Designing a minibinder against pyocin activator protein PrtN

This site on PrtN poses a problem of mixed chemistry. Hydrophobic side chains on its strands lie beside loops that present polar side chains and backbone groups. A binder has to cover the greasy patches while making up for any hydrogen bonds to water that it displaces.

Target sequence: MSDLVKRLESQFNTALLPAETVRVNFFPHLSEDTFNRRARANDLGFPIIRTDRSQKAAMFVHVDDLASYLESRRTVAVHEHVTLSRSMSHA

Starting binder sequence: DVADHFIEFMKEVNSGNPDFERIKETYSKAKRSYRRELKEASPSERREIRRLLGLLMREMRKTFKKAKAKYEASKGGSGSAAAAAAAS

This is the structural model for those sequences.
Amino acid sequence: MSDLVKRLESQFNTALLPAETVRVNFFPHLSEDTFNRRARANDLGFPIIRTDRSQKAAMFVHVDDLASYLESRRTVAVHEHVTLSRSMSHA
Amino acid sequence: DVADHFIEFMKEVNSGNPDFERIKETYSKAKRSYRRELKEASPSERREIRRLLGLLMREMRKTFKKAKAKYEASKGGSGSAAAAAAAS
């Protein structure tokens, strides 16, 4: 079990985060409408748990999936940082 | 409805000044809504509702136990401290 999963669950007091909680804390640059549209389209990069099949169903994210997504984004960012730092350091 | 009460419950738990009576109220409402949703669901939907809404109910129960323990510890500790202060 990753340390990030434990920290997320401890921070939010649940393993199941309401989608709006995820938006406010990790995607503050997206409006509620934009975030929800992308979540319903499965276009955020992590699974969405819905309470039923309707378009109005509440949406949740499991901390395991959120942590995996965040770790994946960190890996990409580290690679870009290293690449840019090497490019700038070559004289 | 259960999801609405879950969200309300978590907002209170994670607020800067949680009110345990509000936490209790929203948890009770969620339990009532859960039973109602199961009753009103078709047989084909009931299993899925138990799986999905049951997850929410289990999370709320875990969080409620922690909130209750915290509330009881602070009430007991506060009561003792207040009694000691009054005695002095």
């Amino acid at each position: 079990m990753s340390d990030l999963v434990k920290r997320l669950e401890s921070q939010f007091n649940t393993a199941l985060l309401p989608a709006e909680t995820v938006r406010v804390n990790f995607f503050p640059h997206l409006s509620e409408d934009t975030f929800n549209r992308r979540a319903r389209a499965n276009d955020l990069g992590f699974p969405i748990i819905r309470t039923d099949r309707s378009q109005k169903a509440a949406m949740f994210v499991h901390v395991d999936d959120l942590a995996s997504y965040l770790e994946s984004r960190r890996t990409v960012a580290v690679h870009e940082h290293v690449t840019l730092s090497r490019s700038m350091s070559h004289a | 409805d259960v999801a609405d009460h879950f969200i309300e419950f978590m907002k209170e738990v994670n607020s800067g000044n949680p009110d345990f009576e509000r936490i209790k109220e929203t948890y009770s409402k969620a339990k009532r809504s859960y039973r109602r949703e199961l009753k009103e669901a078709s047989p084909s939907e009931r299993r899925e509702i138990r799986r999905l809404l049951g997850l929410l109910m289990r999370e709320m129960r875990k969080t409620f136990k922690k909130a209750k323990a915290k509330y009881e510890a602070s009430k007991g500790g506060s009561g003792s401290a207040a009694a000691a202060a009054a005695a002095s």

The 88-residue binder met the target with helices 1 and 3. Each mutant carried one substitution and was compared with the template, meaning the best design up to that point. All structures and outcomes here were predicted by computation, and none was measured.

1. Grafting L56R onto the template was predicted to loosen its grip on the target greatly. The binder's L56, in helix 3, had packed against target F60, and the arginine mutant could not be placed with confidence. A long, charged side chain was probably a poor replacement at this hydrophobic contact.

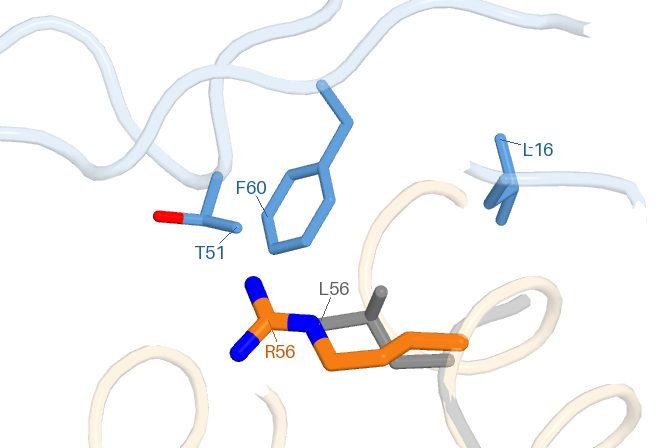
L56R overlaid on the template's pose near target L16, T51 and F60, with the old side chain gray, the new one orange and target residues blue. Each close-up shows one of several predicted models, with close polar atoms joined by dashes; the text counts only contacts that most of the models share.

2. Predicted engagement of the target by the I7T mutant waned sharply. The binder's I7, in helix 1, had rested on target P18, while the mutant gave no reliable pose. Threonine keeps the beta branch but is shorter and carries a hydroxyl, so it presumably offered the proline ring too little nonpolar surface.

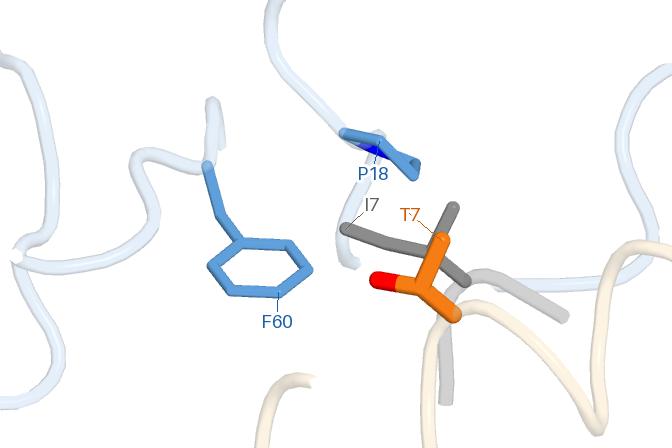
I7T with target P18 and F60.

3. With L52Q, the binder likely ranked far below the template. Its L52, in helix 3, had lain against target T51, and with glutamine the docking became uncertain. Threonine has a methyl group as well as a hydroxyl, and this contact may have depended on a nonpolar partner.

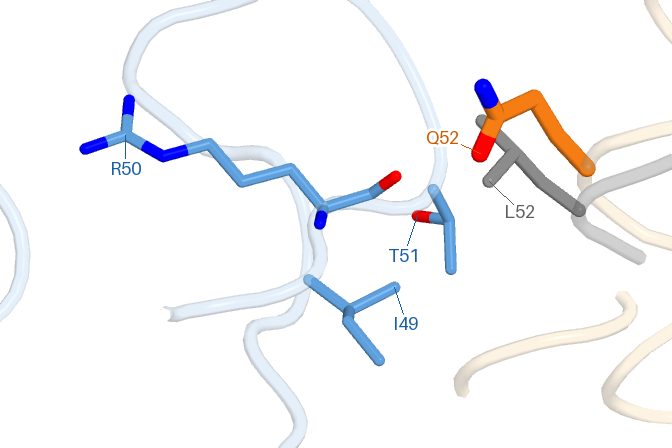
L52Q beside target I49, R50 and T51.

4. It seemed from the prediction that the N14I mutant bound much less strongly than the template. The binder's N14, in helix 1, had hydrogen-bonded to target N13 and the backbone of target F12. No trustworthy pose emerged for the mutant, but an isoleucine side chain cannot form those bonds, which plausibly explains the loss.

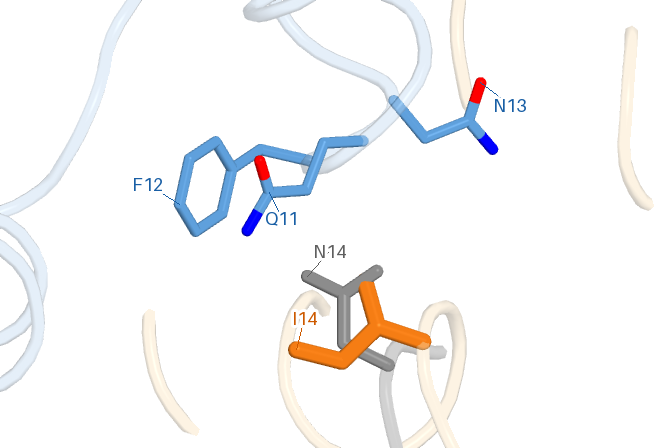
N14I with target Q11, F12 and N13.

5. F6L made predicted binding much weaker. The binder's F6, in helix 1, had packed against target P18 and F60, and the leucine mutant had no convincing placement. Since leucine is also hydrophobic, the reach or flat face of the aromatic ring probably mattered.

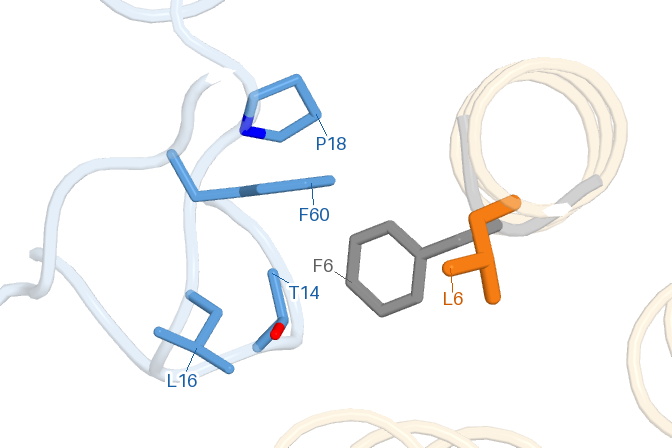
F6L overlaid on the template's pose, with target T14, L16, P18 and F60.

6. L52V was predicted to be beneficial for binding relative to the template. Binder position 52 packed against target T51 both before and after, so the contacts alone did not explain the gain. A compact, branched side chain may have fitted the loop more comfortably while staying nonpolar, unlike glutamine. This mutant became the template.

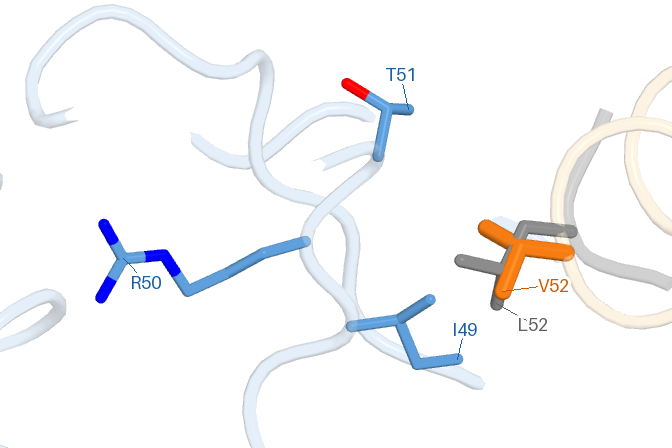
L52V beside target I49, R50 and T51.

7. Grafting I7W onto the new template greatly loosened its modelled grip. The binder's I7 now touched both P18 and F60 on the target, whereas the tryptophan mutant could not be docked reliably. The indole was probably too bulky. Taken with I7T, this suggested that the position needed a nonpolar side chain of about isoleucine's size.

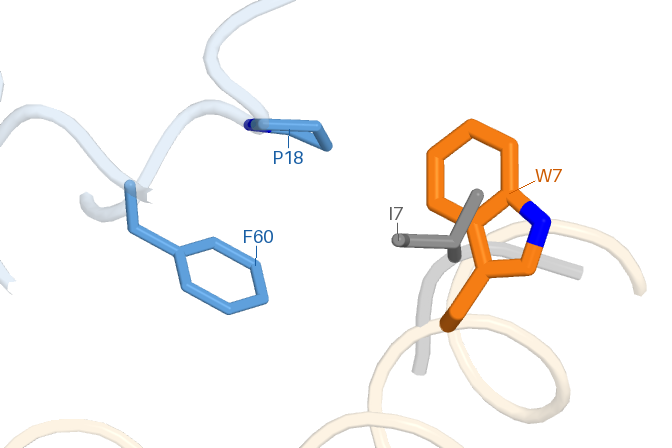
I7W with target P18 and F60.

8. Computed engagement of the target by the L56Q mutant fell steeply. In this template the binder's L56 packed against target L16 and F60, and the mutant's position was unresolved. Glutamine is uncharged, so arginine's charge was unlikely to be the whole problem at this spot. Both substitutions put polar groups against a hydrophobic surface.

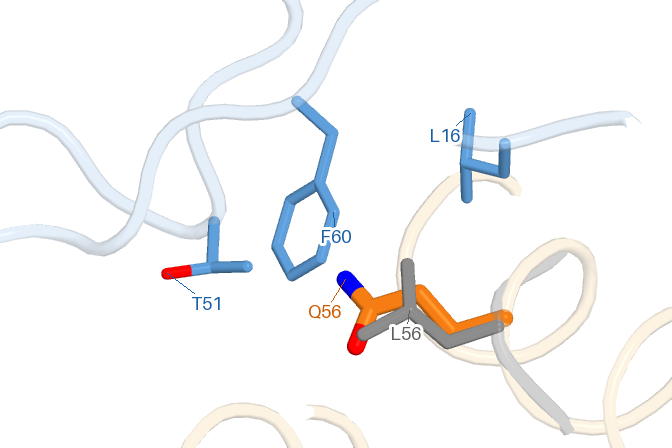
L56Q overlaid on the template's pose, with target L16, T51 and F60.

9. With E59K, the binder likely ranked far below the template. The binder's E59, in helix 3, sat near the like-charged target E9, so on paper a lysine could have turned repulsion into attraction. However, the glutamate also hydrogen-bonded to target T14 and the A15 backbone, and packed on target A15 and L16. The mutant had no dependable pose. Lysine cannot accept hydrogen bonds, and losing the fit to the loop probably outweighed any benefit from its charge.

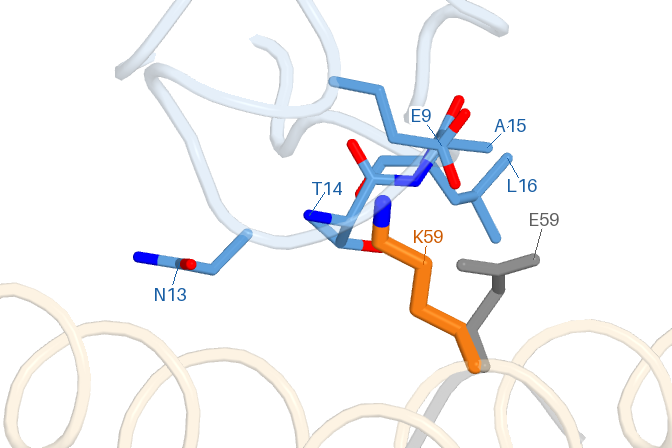
E59K overlaid on the template's pose, with target E9, N13, T14, A15 and L16.

10. The P43D mutant seemed, in the prediction, to bind about as strongly as the template. Neither proline nor aspartate at this helix 3 position of the binder made lasting contact with the target, which fits the lack of effect. The template kept P43.

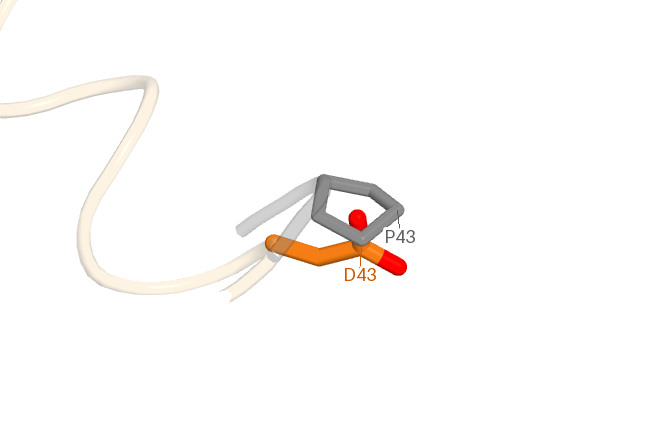
P43D, with no target residue near enough to draw.

11. L53Q made little difference to predicted binding. The binder's L53, in helix 3, had packed against target T51, and the glutamine hydrogen-bonded to that residue's backbone instead. The new bond may have compensated for the lost packing, an exchange that neighboring binder position 52 apparently could not make. The substitution was not kept.

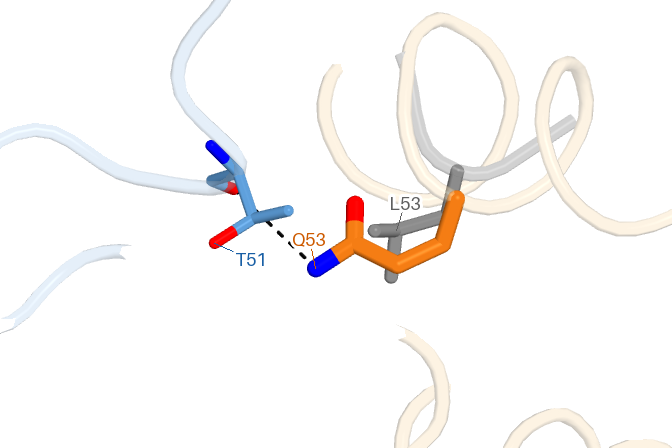
L53Q with target T51.

12. F6Y was likely beneficial for binding, according to the prediction. Tyrosine at binder position 6 preserved the packing against target P18 and F60, and added hydrogen bonds to target T14 and the backbone of target L16. It thus kept the ring that leucine had lacked, while its hydroxyl found polar partners, the probable source of the gain. The template now carried L52V and F6Y.

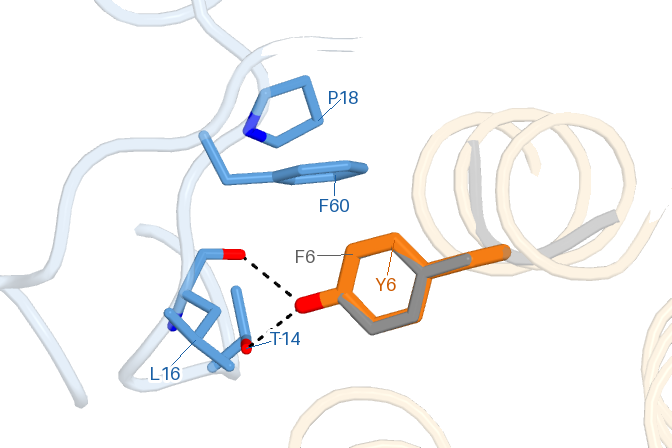
F6Y with target T14, L16, P18 and F60.

13. Grafting E59T onto this template loosened its predicted grip. Threonine at binder position 59 packed against target T14 and L16, and the like-charge clash with target E9 was gone. So were the hydrogen bonds to target T14 and the A15 backbone, along with the packing on A15. As with lysine, relieving the repulsion apparently did not repay the loss of glutamate's fit to the loop.

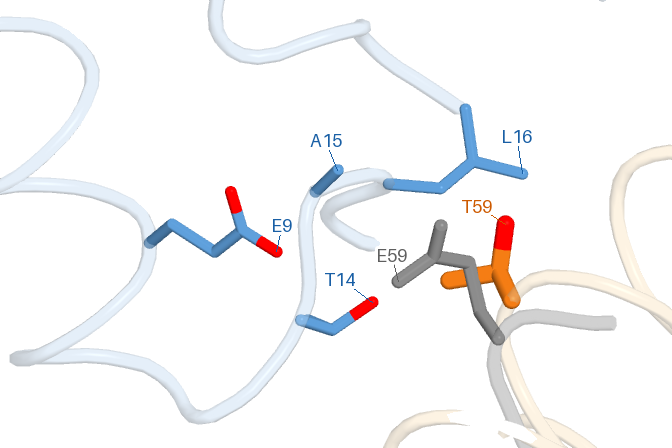
E59T with target E9, T14, A15 and L16.

14. Modelled engagement of the target by the S74A mutant persisted essentially unchanged. Binder position 74, late in helix 3, had no consistent contact with the target as either residue. Alanine generally favors helices, but no advantage showed here, and the serine stayed.

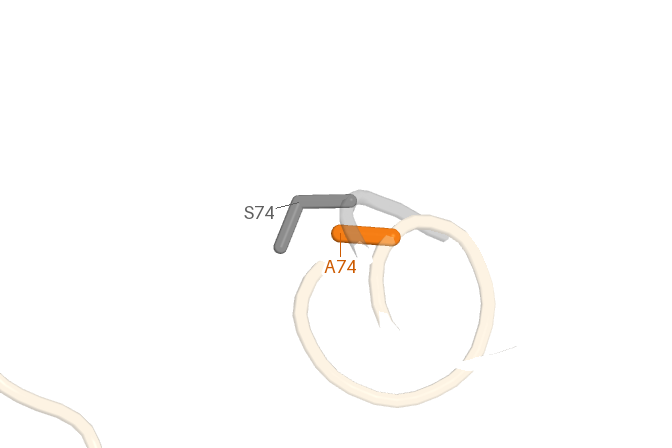
S74A, with no target residue within drawing range.

15. With V52A, the binder likely ranked below the template. Alanine at binder position 52 still touched target T51, as valine had, but a lone methyl group presumably covered it less well. With leucine and glutamine also predicted to do worse than valine, the position appeared to prefer a nonpolar side chain of intermediate size.

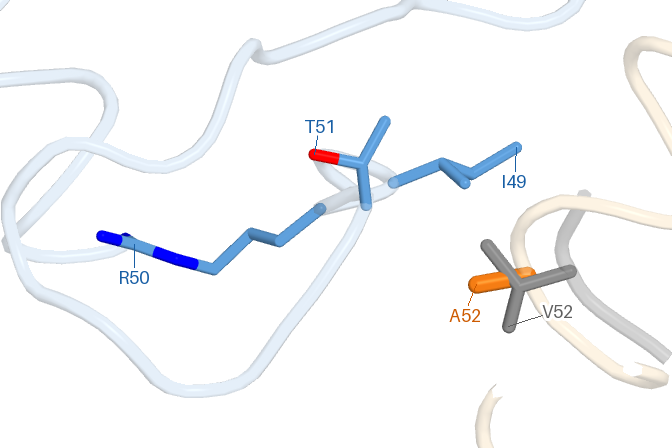
V52A beside target I49, R50 and T51.

16. It seemed that the N14L mutant, as modelled, bound far less strongly than the template. Leucine retained the packing that the binder's N14 made against target F12, but lost the hydrogen bonds to the F12 backbone and target N13. Elsewhere, binder T63 gained packing on target N13, and binder E59 lost its bond to target T14. Together with N14I, this pointed to a need for the amide's hydrogen bonds at binder position 14.

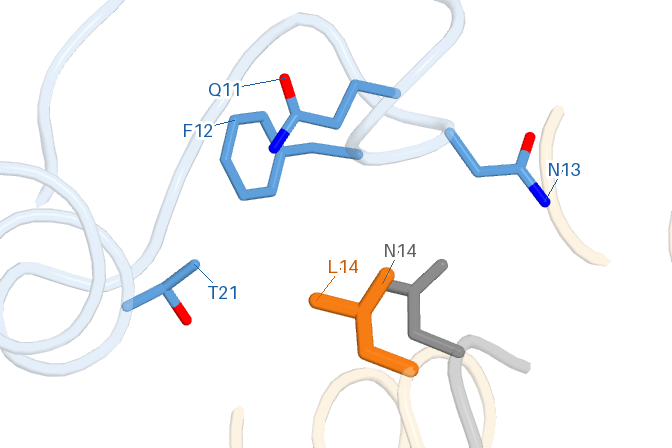
N14L with target Q11, F12, N13 and T21.

17. L56Y made computed binding much weaker. The binder's L56 had packed against target F60, and the tyrosine mutant settled into no credible pose. An aromatic partner might seem natural for phenylalanine, but tyrosine, like arginine and glutamine, is longer than leucine and has a polar tip. Crowding, polarity or both could have been responsible.

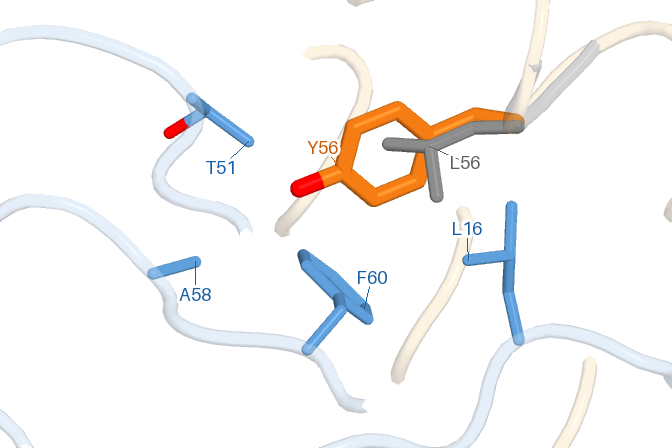
L56Y overlaid on the template's pose, with target L16, T51, A58 and F60.

18. L53R was predicted to be roughly neutral for binding. Arginine at binder position 53 kept leucine's packing against target T51, hydrogen-bonded to the T51 backbone and formed a salt bridge with target D52. Such bonds may gain little if they sit near solvent, where water competes for them, which would also fit the glutamine result. The template retained L53.

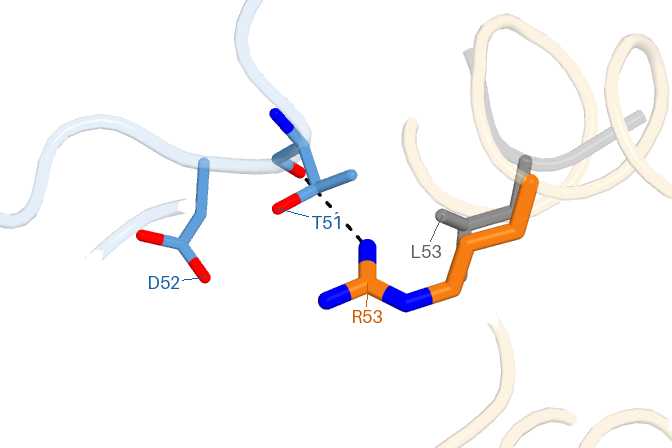
L53R with target T51 and D52.

19. Grafting M10F onto the template improved its predicted grip. The binder's M10, in helix 1, had packed against target T14, whereas phenylalanine packed against target F12, L17, P18 and T21. Binder Y6 traded its contact with target P18 for packing on target L16, and binder E59 lost its hydrogen bond to target T14. The rigid ring probably filled a largely hydrophobic patch that methionine had left unused, which outweighed those losses. This substitution was kept.

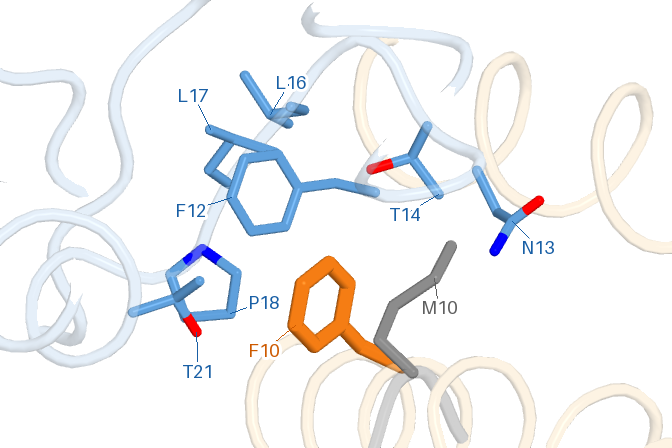
M10F with target F12, N13, T14, L16, L17, P18 and T21.

The best design overall combined L52V, F6Y and M10F. It was predicted to bind far better than the starting design, and its interface was modelled with confidence.

Final binder sequence: DVADHYIEFFKEVNSGNPDFERIKETYSKAKRSYRRELKEASPSERREIRRVLGLLMREMRKTFKKAKAKYEASKGGSGSAAAAAAAS

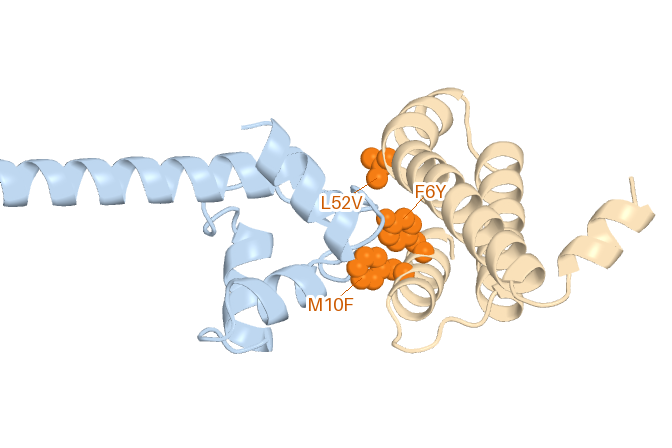
The final complex, with the target pale blue, the binder pale orange and the side chains that differ from the start as orange spheres.

For this target, the predictions favored a closely fitted hydrophobic center with hydrogen bonds to the adjoining loop. On binder helix 1, that meant phenylalanine at 10 against target F12, L17, P18 and T21, and isoleucine at 7 against target P18 and F60. Position 6 did best with tyrosine, which packed on target L16 and F60 while bonding to T14 and the L16 backbone. Position 14 called for asparagine, bonded to target N13 and the F12 backbone.

On binder helix 3, the predictions favored leucine at 56 against target L16 and F60, and valine at 52 against target T51. Glutamate was preferred at 59 despite the nearby target E9, and in the final design it still packed on target A15 and L16 and bonded to the A15 backbone. Binder position 53 tolerated polar side chains without benefit, and the substitutions at 43 and 74, away from the interface, changed little.

The changes to avoid in the binder, going by the predictions, were polar side chains at 7, 52 or 56, large rings at 7 or 56, trimming 52 to alanine, removing the ring at 6, aliphatic replacements for N14, and giving up E59 merely to relieve a charge repulsion.